Interface changes in an antibody Fv against a PqqD family protein

The target is a PqqD family protein from Sulfolobaceae.

Target sequence: MELKKRIKLKEEKFGVVVFDTETEKVFVTNNIGKEIIEKLKEGKNLNQIVDELVKEYEEDSEQIRKDVNEFIEQLKKMDLVKE

Starting Fv, numbered sequentially along each chain: VH: DVQLQESGPSLVKPSQTLSLTCSVTGDSKSIPAWSWIRKFPGNRLEYMGYVFPYDLTDYNPSLKSRISITRDTSKNQYYLDLNSVTTEDTATYYCANRKLEYWGQGTLVTVSA VL: DIVLTQSPATLSVTPGNSVSLSCRASQSVGSKLHWYQQKSHESPRLLIKAASTLVSGIPSRFSGSGSGTDFTLSINSVETEDFGMYFCQQRLDDIGTFGGGTKLEIK

The predicted pose of the binder on its target:
Amino acid sequence: MELKKRIKLKEEKFGVVVFDTETEKVFVTNNIGKEIIEKLKEGKNLNQIVDELVKEYEEDSEQIRKDVNEFIEQLKKMDLVKE
Amino acid sequence: DVQLQESGPSLVKPSQTLSLTCSVTGDSKSIPAWSWIRKFPGNRLEYMGYVFPYDLTDYNPSLKSRISITRDTSKNQYYLDLNSVTTEDTATYYCANRKLEYWGQGTLVTVSA
Amino acid sequence: DIVLTQSPATLSVTPGNSVSLSCRASQSVGSKLHWYQQKSHESPRLLIKAASTLVSGIPSRFSGSGSGTDFTLSINSVETEDFGMYFCQQRLDDIGTFGGGTKLEIK
Repeated sequence: MELKKRIKLKEEKFGVVVFDTETEKVFVTNNIGKEIIEKLKEGKNLNQIVDELVKEYEEDSEQIRKDVNEFIEQLKKMDLVKE
Repeated sequence: DVQLQESGPSLVKPSQTLSLTCSVTGDSKSIPAWSWIRKFPGNRLEYMGYVFPYDLTDYNPSLKSRISITRDTSKNQYYLDLNSVTTEDTATYYCANRKLEYWGQGTLVTVSA
Repeated sequence: DIVLTQSPATLSVTPGNSVSLSCRASQSVGSKLHWYQQKSHESPRLLIKAASTLVSGIPSRFSGSGSGTDFTLSINSVETEDFGMYFCQQRLDDIGTFGGGTKLEIK
């Protein structure tokens, strides 16, 4: 799973701005979404992303997995990722 | 309707910064991104880059760090700064929306000693 | 860089005849190819977007076709107001590049 090449990213203090060059729509997310996006750019899969976030934040792995899945599903609905 | 107009100097000396303004009037609220294009002598066109909300920019690699495109949305104005110009930067400069659906009239900028 | 080669460089035509202008890309650009017209003393005008989509307000005598590396702009029954420069542009990499242009002139 990876971000579509048409997507432009700008890192901000609050998170990241995602620009779809096809639709000219913007999606803005917080620092957690920014980290998920960064890991997608590095070619990591869902399990790797979850494992790294669990380790980094020392939080409940079930909650982190749920949050990552919800975020990925949001990206899919907006047509920002490919399988 | 959307109207664009370029303004700025018509003559710039080598090594100086070329600075242009694009003023946008009309119904531009649905247009999020604005760009600069130039046409060299001999009819060669070059897409220079654009600015998008949150000051997201993308620039033609040929212009590297010489180019800056900025905005002042309160004035509905967009700006081009091109640093360290040479005579090879002599061109007609156009502003447009990012998708190039609306164009300004163009302004000839000559770079000469 | 993706190079766009437009041919011919100059095309002379008598009004009423039909013409085709070629744009060839050095690598596939899919359908991310656009056509512009620029008449003397005017700004460029977008005619065709995404290879074949006619822009609203552009006369139906203009059409575009092709995909990948070979693209054609067709003008059916050229009118006197059609003379000028025609440019193709690829935007596969968002910024993109323009072709060198074809001059359409009266025969």

Every structure and every effect on binding described here comes from computation, and none has been measured.

Candidate 1 makes two changes: H:L56→Y in CDR-H2 and L:L92→Y in CDR-L3 (H: and L: mark the binder's heavy and light chains; target residues have no prefix). Predicted hold on the target: tighter. H:Y56 lies against K8, K10 and F19, as the leucine did, and its ring may offer a broader surface to F19 and the lysines' aliphatic stems. L:Y92 grazes K5, where the leucine had no steady contact. The gain comes although H:D58 loses its salt bridge with K8, and H:Y50 and H:R98 leave F19. Neither tyrosine can take sole credit, and both are carried forward.

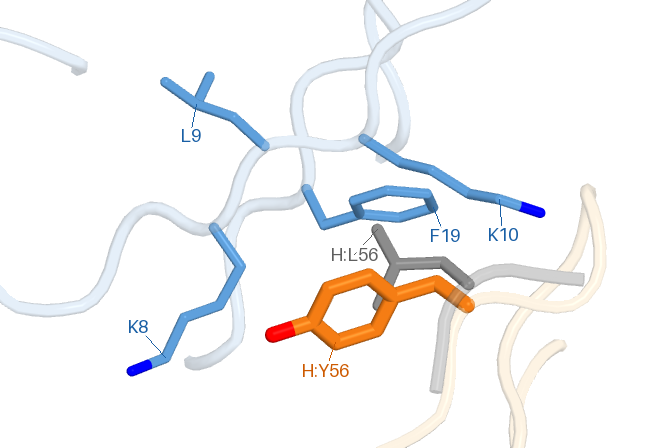
H:L56→Y beside K8, K10 and F19, with the old side chain gray, the new one orange and target residues blue. Here and below, any dashes link polar atoms that lie close in one sampled model; a bond that most other predictions lack is treated as absent in the text.

Candidate 2, with H:P53→Y, H:Y56→E and H:K99→Y, is predicted to perform far worse than the best design so far. It has no reliable pose, so its contacts are unknown. Previously H:P53 brushed F19, H:Y56 covered K8, K10 and F19, and H:K99 in CDR-H3 hydrogen-bonded to the E22 backbone and rested on E24. A carboxylate near F19, lost positive charge near the target's glutamates, or a loop loosened without its proline could each contribute.

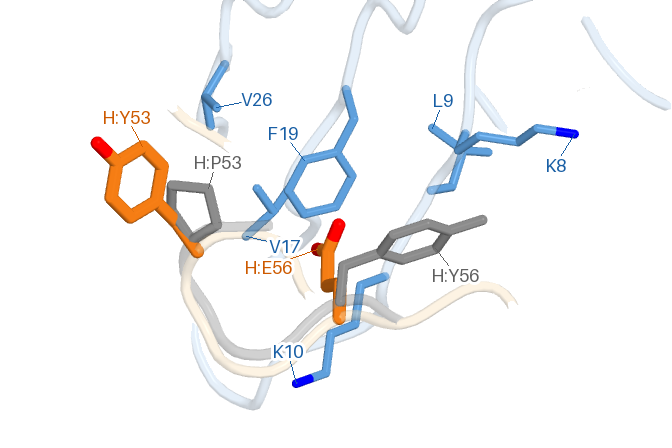
H:Y56→E and H:P53→Y laid onto the earlier pose, with K8, K10, F19 and V26.

Candidate 3, the H:Y50→W and H:Y56→V form, is expected to grip the target far less tightly. In CDR-H2, H:W50 reaches K8 and F19, whereas the tyrosine only skimmed T21. The short valine retains K10 but gives up K8 and F19. A backbone hydrogen bond from H:D55 to K10 and the restored H:D58 salt bridge with K8 do not compensate. Reduced coverage at H:56 is a plausible cause, though the bulky tryptophan may share the blame.

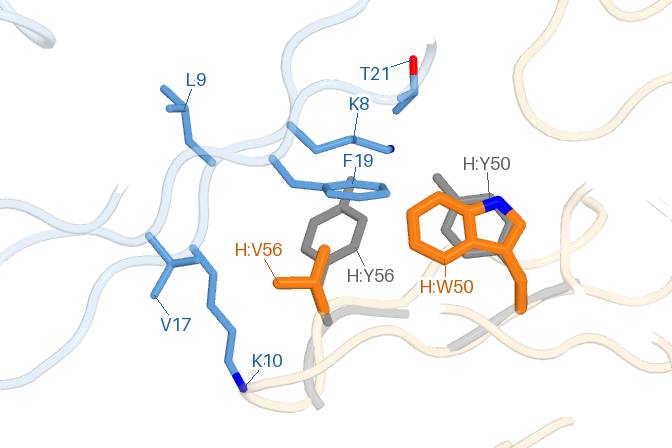
H:Y56→V and H:Y50→W with K8, K10, F19 and T21.

With H:Y50→L and H:F52→S in place, candidate 4 is modelled as binding far more loosely, and its position on the target is uncertain. H:Y50 had only a glancing contact with T21, but H:F52, also in CDR-H2, sat against F19 and E24. A small, polar serine probably cannot replace that ring's surface, although the two changes are not separated here.

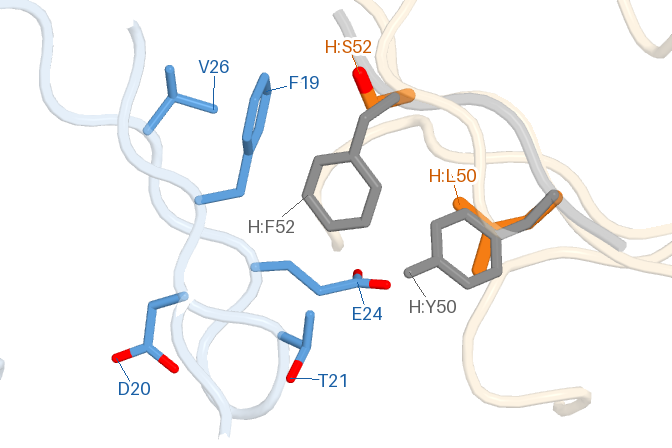
H:F52→S and H:Y50→L laid onto the earlier pose, with F19, T21 and E24.

Candidate 5, carrying H:P32→V, H:F52→Q and H:Y54→F, shows a large loss of predicted affinity relative to the best design so far. No dependable pose emerges. Before the changes, H:P32 in CDR-H1 touched E24, H:F52 met F19 and E24, and H:Y54 in CDR-H2 lay across F14, V17, V26 and V28 with a backbone hydrogen bond to K10. Glutamine may be a poor partner for F19, but any of the three could matter.

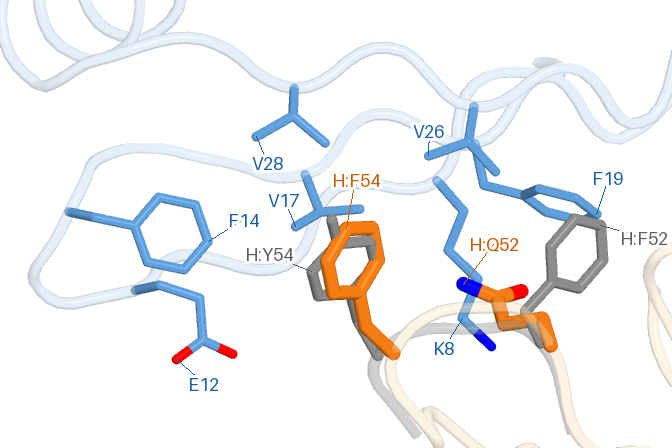
H:Y54→F and H:F52→Q with F14, V17, F19, V26 and V28.

Candidate 6 makes one change: H:Y56→H. Predicted hold on the target: neither tighter nor looser. Histidine keeps K10, trades K8 and F19 for V17, and hydrogen-bonds to E12. Nearby, H:D58 regains its salt bridge with K8, H:F52 moves from E24 to K10, and H:Y54 loses V26 and its bond to K10. These exchanges appear to cancel, suggesting that a smaller polar ring is tolerated here. H:Y56 stays.

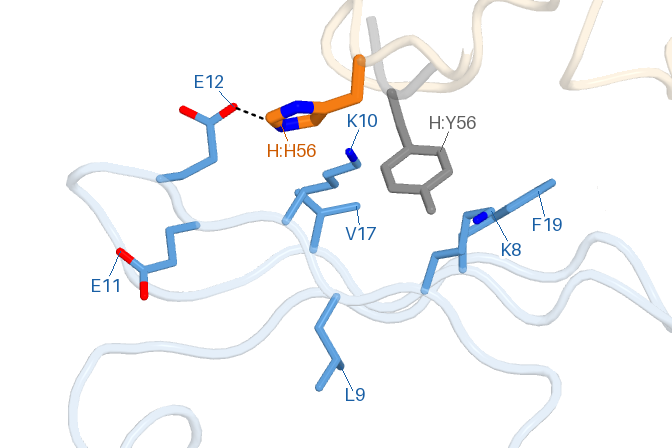
H:Y56→H with K8, K10, E12, V17 and F19.

Against the target, candidate 7, with H:Y56→W and H:K99→Q, is computed to perform far worse than the best design so far. The binder shifts, and tryptophan touches only K10 despite its size. H:Q99 remains against E24 but lacks the lysine's charge and its bond to the E22 backbone. H:F52 also loses E24, and H:Y54 loses V26. The larger ring may fit badly, the neutral amide may suit the acidic patch less well, or both.

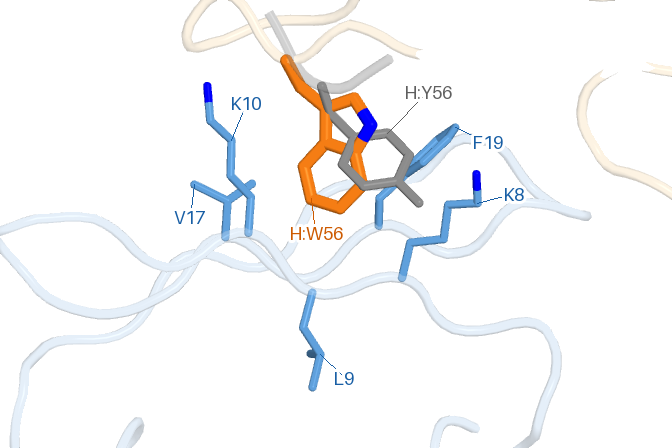
H:Y56→W with K8, K10, V17 and F19.

Candidate 8, the H:R98→H form, is predicted to grip the target more tightly. In CDR-H3, arginine lay against T21, hydrogen-bonded to its backbone and formed a salt bridge with E24. Histidine instead rests on E24 and hydrogen-bonds to it. H:F52 gains T21, while H:K99 loses its bond to the E22 backbone. The compact ring may let this region seat more closely, outweighing the lost charge pair. H:H98 is carried forward.

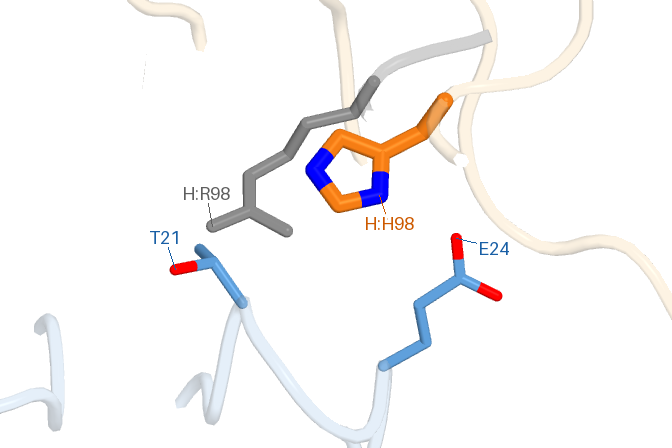
H:R98→H with T21 and E24.

Once H:F52→Y, H:Y54→N and H:Y56→R are introduced, candidate 9 is expected to bind far more loosely. It cannot be placed with confidence. The original rings together covered the hydrophobic F14, V17, F19 and V28, along with neighbouring polar residues. Asparagine offers much less nonpolar surface, and arginine brings positive charge toward K8 and K10. Both are plausible liabilities, but neither is isolated.

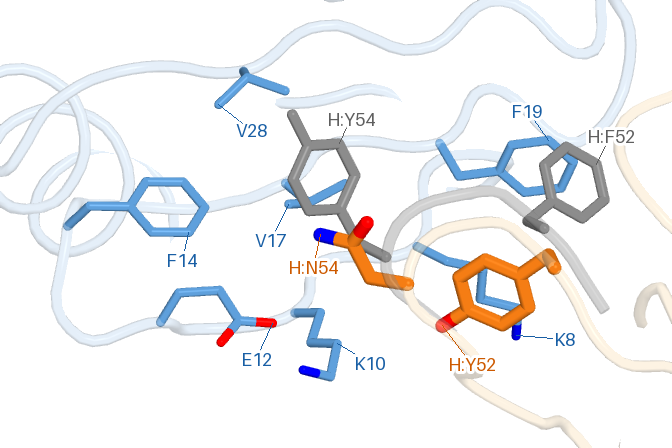
H:Y54→N and H:F52→Y with K10, F14, V17, F19 and V28.

Candidate 10 makes the changes H:F52→Y and H:D55→N. Predicted hold on the target: looser. The binder moves, and H:Y52 keeps F19 but exchanges T21 and E24 for K10. H:N55 loses the aspartate's faint contact with K10. H:Y50 gains F19, and H:Y56 gains V17 and a hydrogen bond to E12, yet H:Y54 gives up F14, V17 and its bond to K10. The added hydroxyl or the removed charge may draw CDR-H2 out of register.

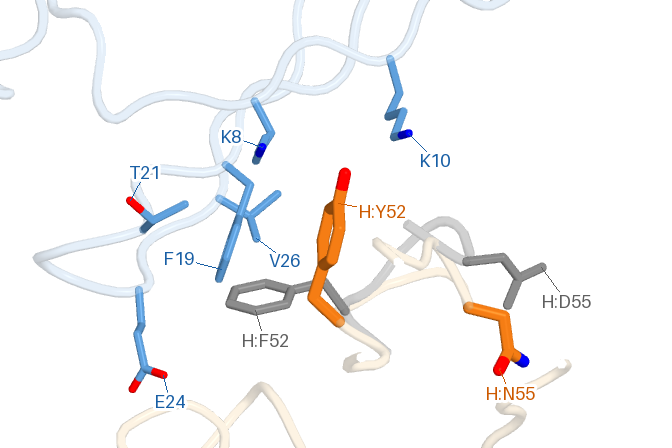
H:F52→Y and H:D55→N with K10, F19, T21 and E24.

Candidate 11, with H:F52→L and L:D94→E, is modelled as performing far worse than the best design so far. H:F52 had spanned F19, T21 and E24, while L:D94 in CDR-L3 only brushed K8 and T21. Both changes look conservative, yet no trustworthy pose results. Leucine is hydrophobic but lacks a flat aromatic face, which may be the problem, though the longer acid cannot be excluded.

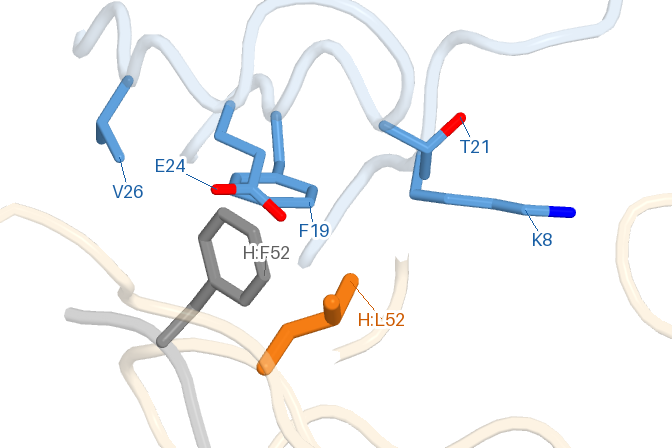
H:F52→L with F19, T21 and E24.

Candidate 12, the H:Y54→F form, is predicted to grip the target less tightly. Phenylalanine preserves the backbone hydrogen bond to K10 and the contacts with V17 and V28, but touches V26 in place of F14. Only the hydroxyl is removed, so it seems to matter even on this hydrophobic patch, perhaps by extending the side chain toward F14. H:Y54 stays.

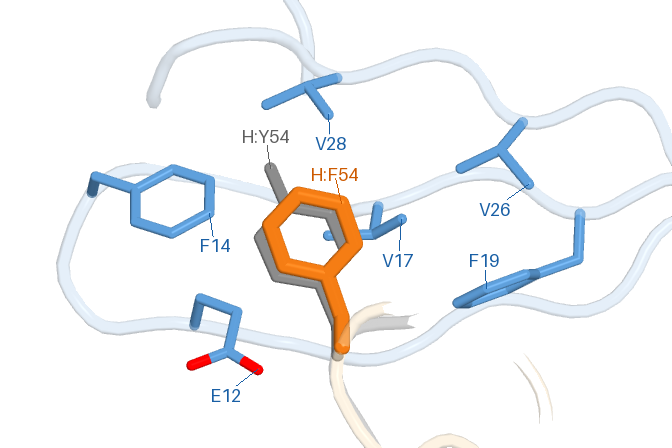
H:Y54→F with F14, V17, V26 and V28.

With H:F52→D in place, candidate 13 is computed to bind far more loosely, and it finds no convincing pose. This single change shows that H:52 is sensitive in its own right. Aspartate removes the ring that lay against F19, T21 and E24, and would presumably put negative charge between a hydrophobic side chain and another acid.

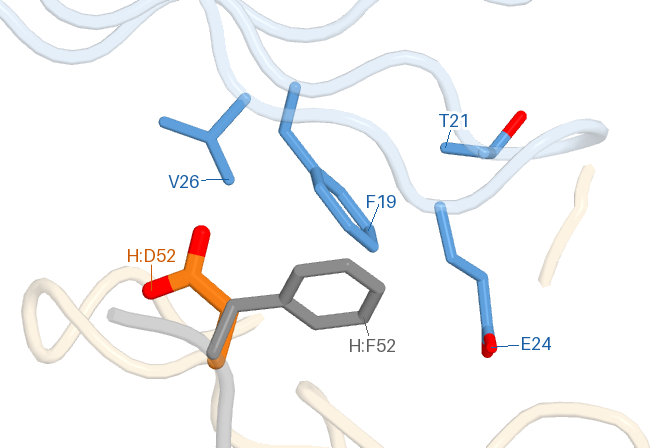
H:F52→D with F19, T21, E24 and V26.

Compared with the best design so far, candidate 14, carrying H:P53→M, H:H98→R and L:K32→N, shows a large loss of predicted affinity. Methionine touches V26 as the proline did. Arginine resumes its earlier contacts with T21 and E24, while H:F52 loses both and picks up V26. In CDR-L1, asparagine forfeits the lysine's salt bridge with E22. H:Y50 gains F19 and H:K99 bonds to the E22 backbone again, without rescuing the design. The result agrees with candidate 8's preference for histidine, but the lost salt bridge and proline may add to the cost.

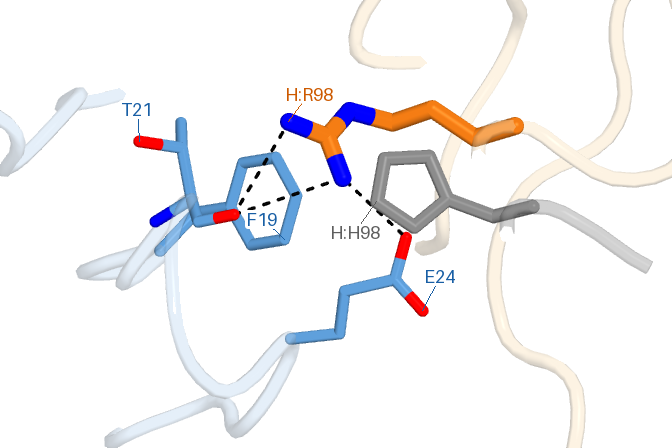
H:H98→R with F19, T21 and E24.

Candidate 15 makes the changes H:K29→S, H:P32→I and L:R91→E. Predicted hold on the target: tighter. In CDR-H1, H:29 has no steady contact before or after, and H:I32 rests on E24 as the proline did. In CDR-L3, L:E91 forms a salt bridge and a backbone hydrogen bond with R6, where the arginine made no lasting contact. L:Y92 adds a backbone hydrogen bond to K5, H:Y54 reaches F19 and H:K99 recovers the E22 backbone, while H:P53 leaves V26. Charge reversal beside the target's basic loop is the likeliest explanation, though it is not tested alone. All three changes are carried forward.

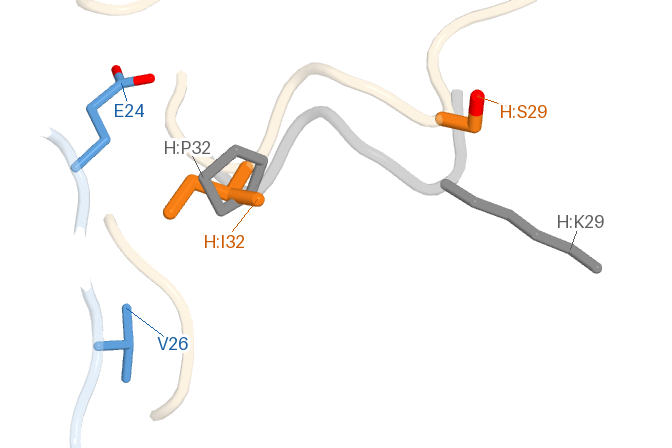
H:P32→I and H:K29→S with E24 and V26.

Candidate 16, with H:Y50→F and H:F52→L, is predicted to perform far worse than the best design so far. H:F50 keeps the tyrosine's contact with T21, but H:L52 holds only F19, losing T21 and E24. H:H98 switches its hydrogen bond from E24 to R6, H:Y54 leaves F19 as H:P53 reaches it, and H:Y56 gains L9. As in candidate 11, the missing ring at H:52 is the main suspect, again without being isolated.

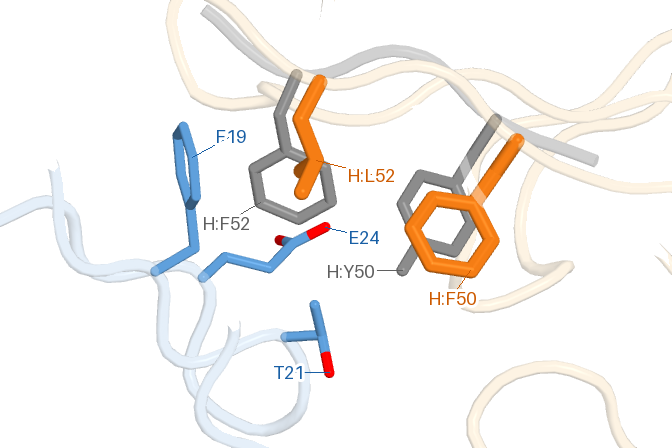
H:F52→L and H:Y50→F with F19, T21 and E24.

The best design overall is candidate 15, which carries H:K29→S, H:P32→I, H:L56→Y, H:R98→H, L:R91→E and L:L92→Y. It is predicted to bind far better than the starting Fv, with moderate confidence in the modelled interface.

Final sequence: VH: DVQLQESGPSLVKPSQTLSLTCSVTGDSSSIIAWSWIRKFPGNRLEYMGYVFPYDYTDYNPSLKSRISITRDTSKNQYYLDLNSVTTEDTATYYCANHKLEYWGQGTLVTVSA VL: DIVLTQSPATLSVTPGNSVSLSCRASQSVGSKLHWYQQKSHESPRLLIKAASTLVSGIPSRFSGSGSGTDFTLSINSVETEDFGMYFCQQEYDDIGTFGGGTKLEIK

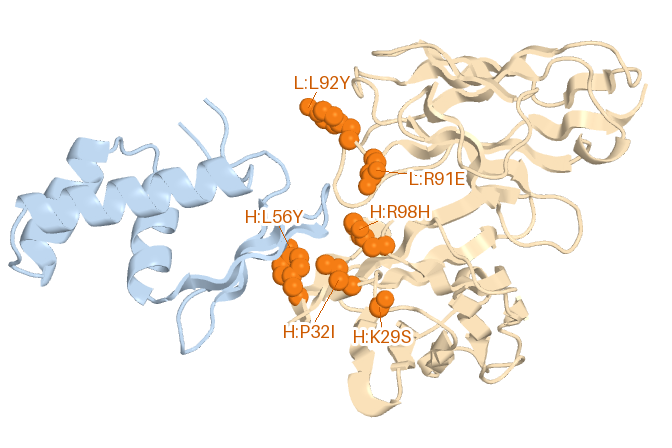
The whole final complex, with the target pale blue, the binder pale orange and side chains that differ from the start as orange spheres.

Against this target, the predictions favor an aromatic CDR-H2 laid over the strands around F19. H:52 is best served by phenylalanine, spanning F19, T21 and E24; every candidate that replaces it fares worse. H:54 prefers tyrosine to phenylalanine, covering F14, V17, F19 and V28 with a backbone hydrogen bond to K10. H:56 suits a medium-sized ring beside K10, with tyrosine and histidine about equal.

Around that core, the predictions favor polar partners matched to the target's charges. Histidine outperforms arginine at H:98 beside E24. With less direct support, they favor lysines at H:99 and L:32 facing E22, a nonpolar side chain at H:32 against E24, acids at L:91 and L:94 facing R6, and tyrosines at L:92 against K5 and at H:50 against T21. They argue against aspartate at H:52 and against removing the H:Y54 hydroxyl. From combined changes only, they also discourage leucine or polar replacements at H:52, valine, tryptophan or charged side chains at H:56, and removing the lysines that face E22.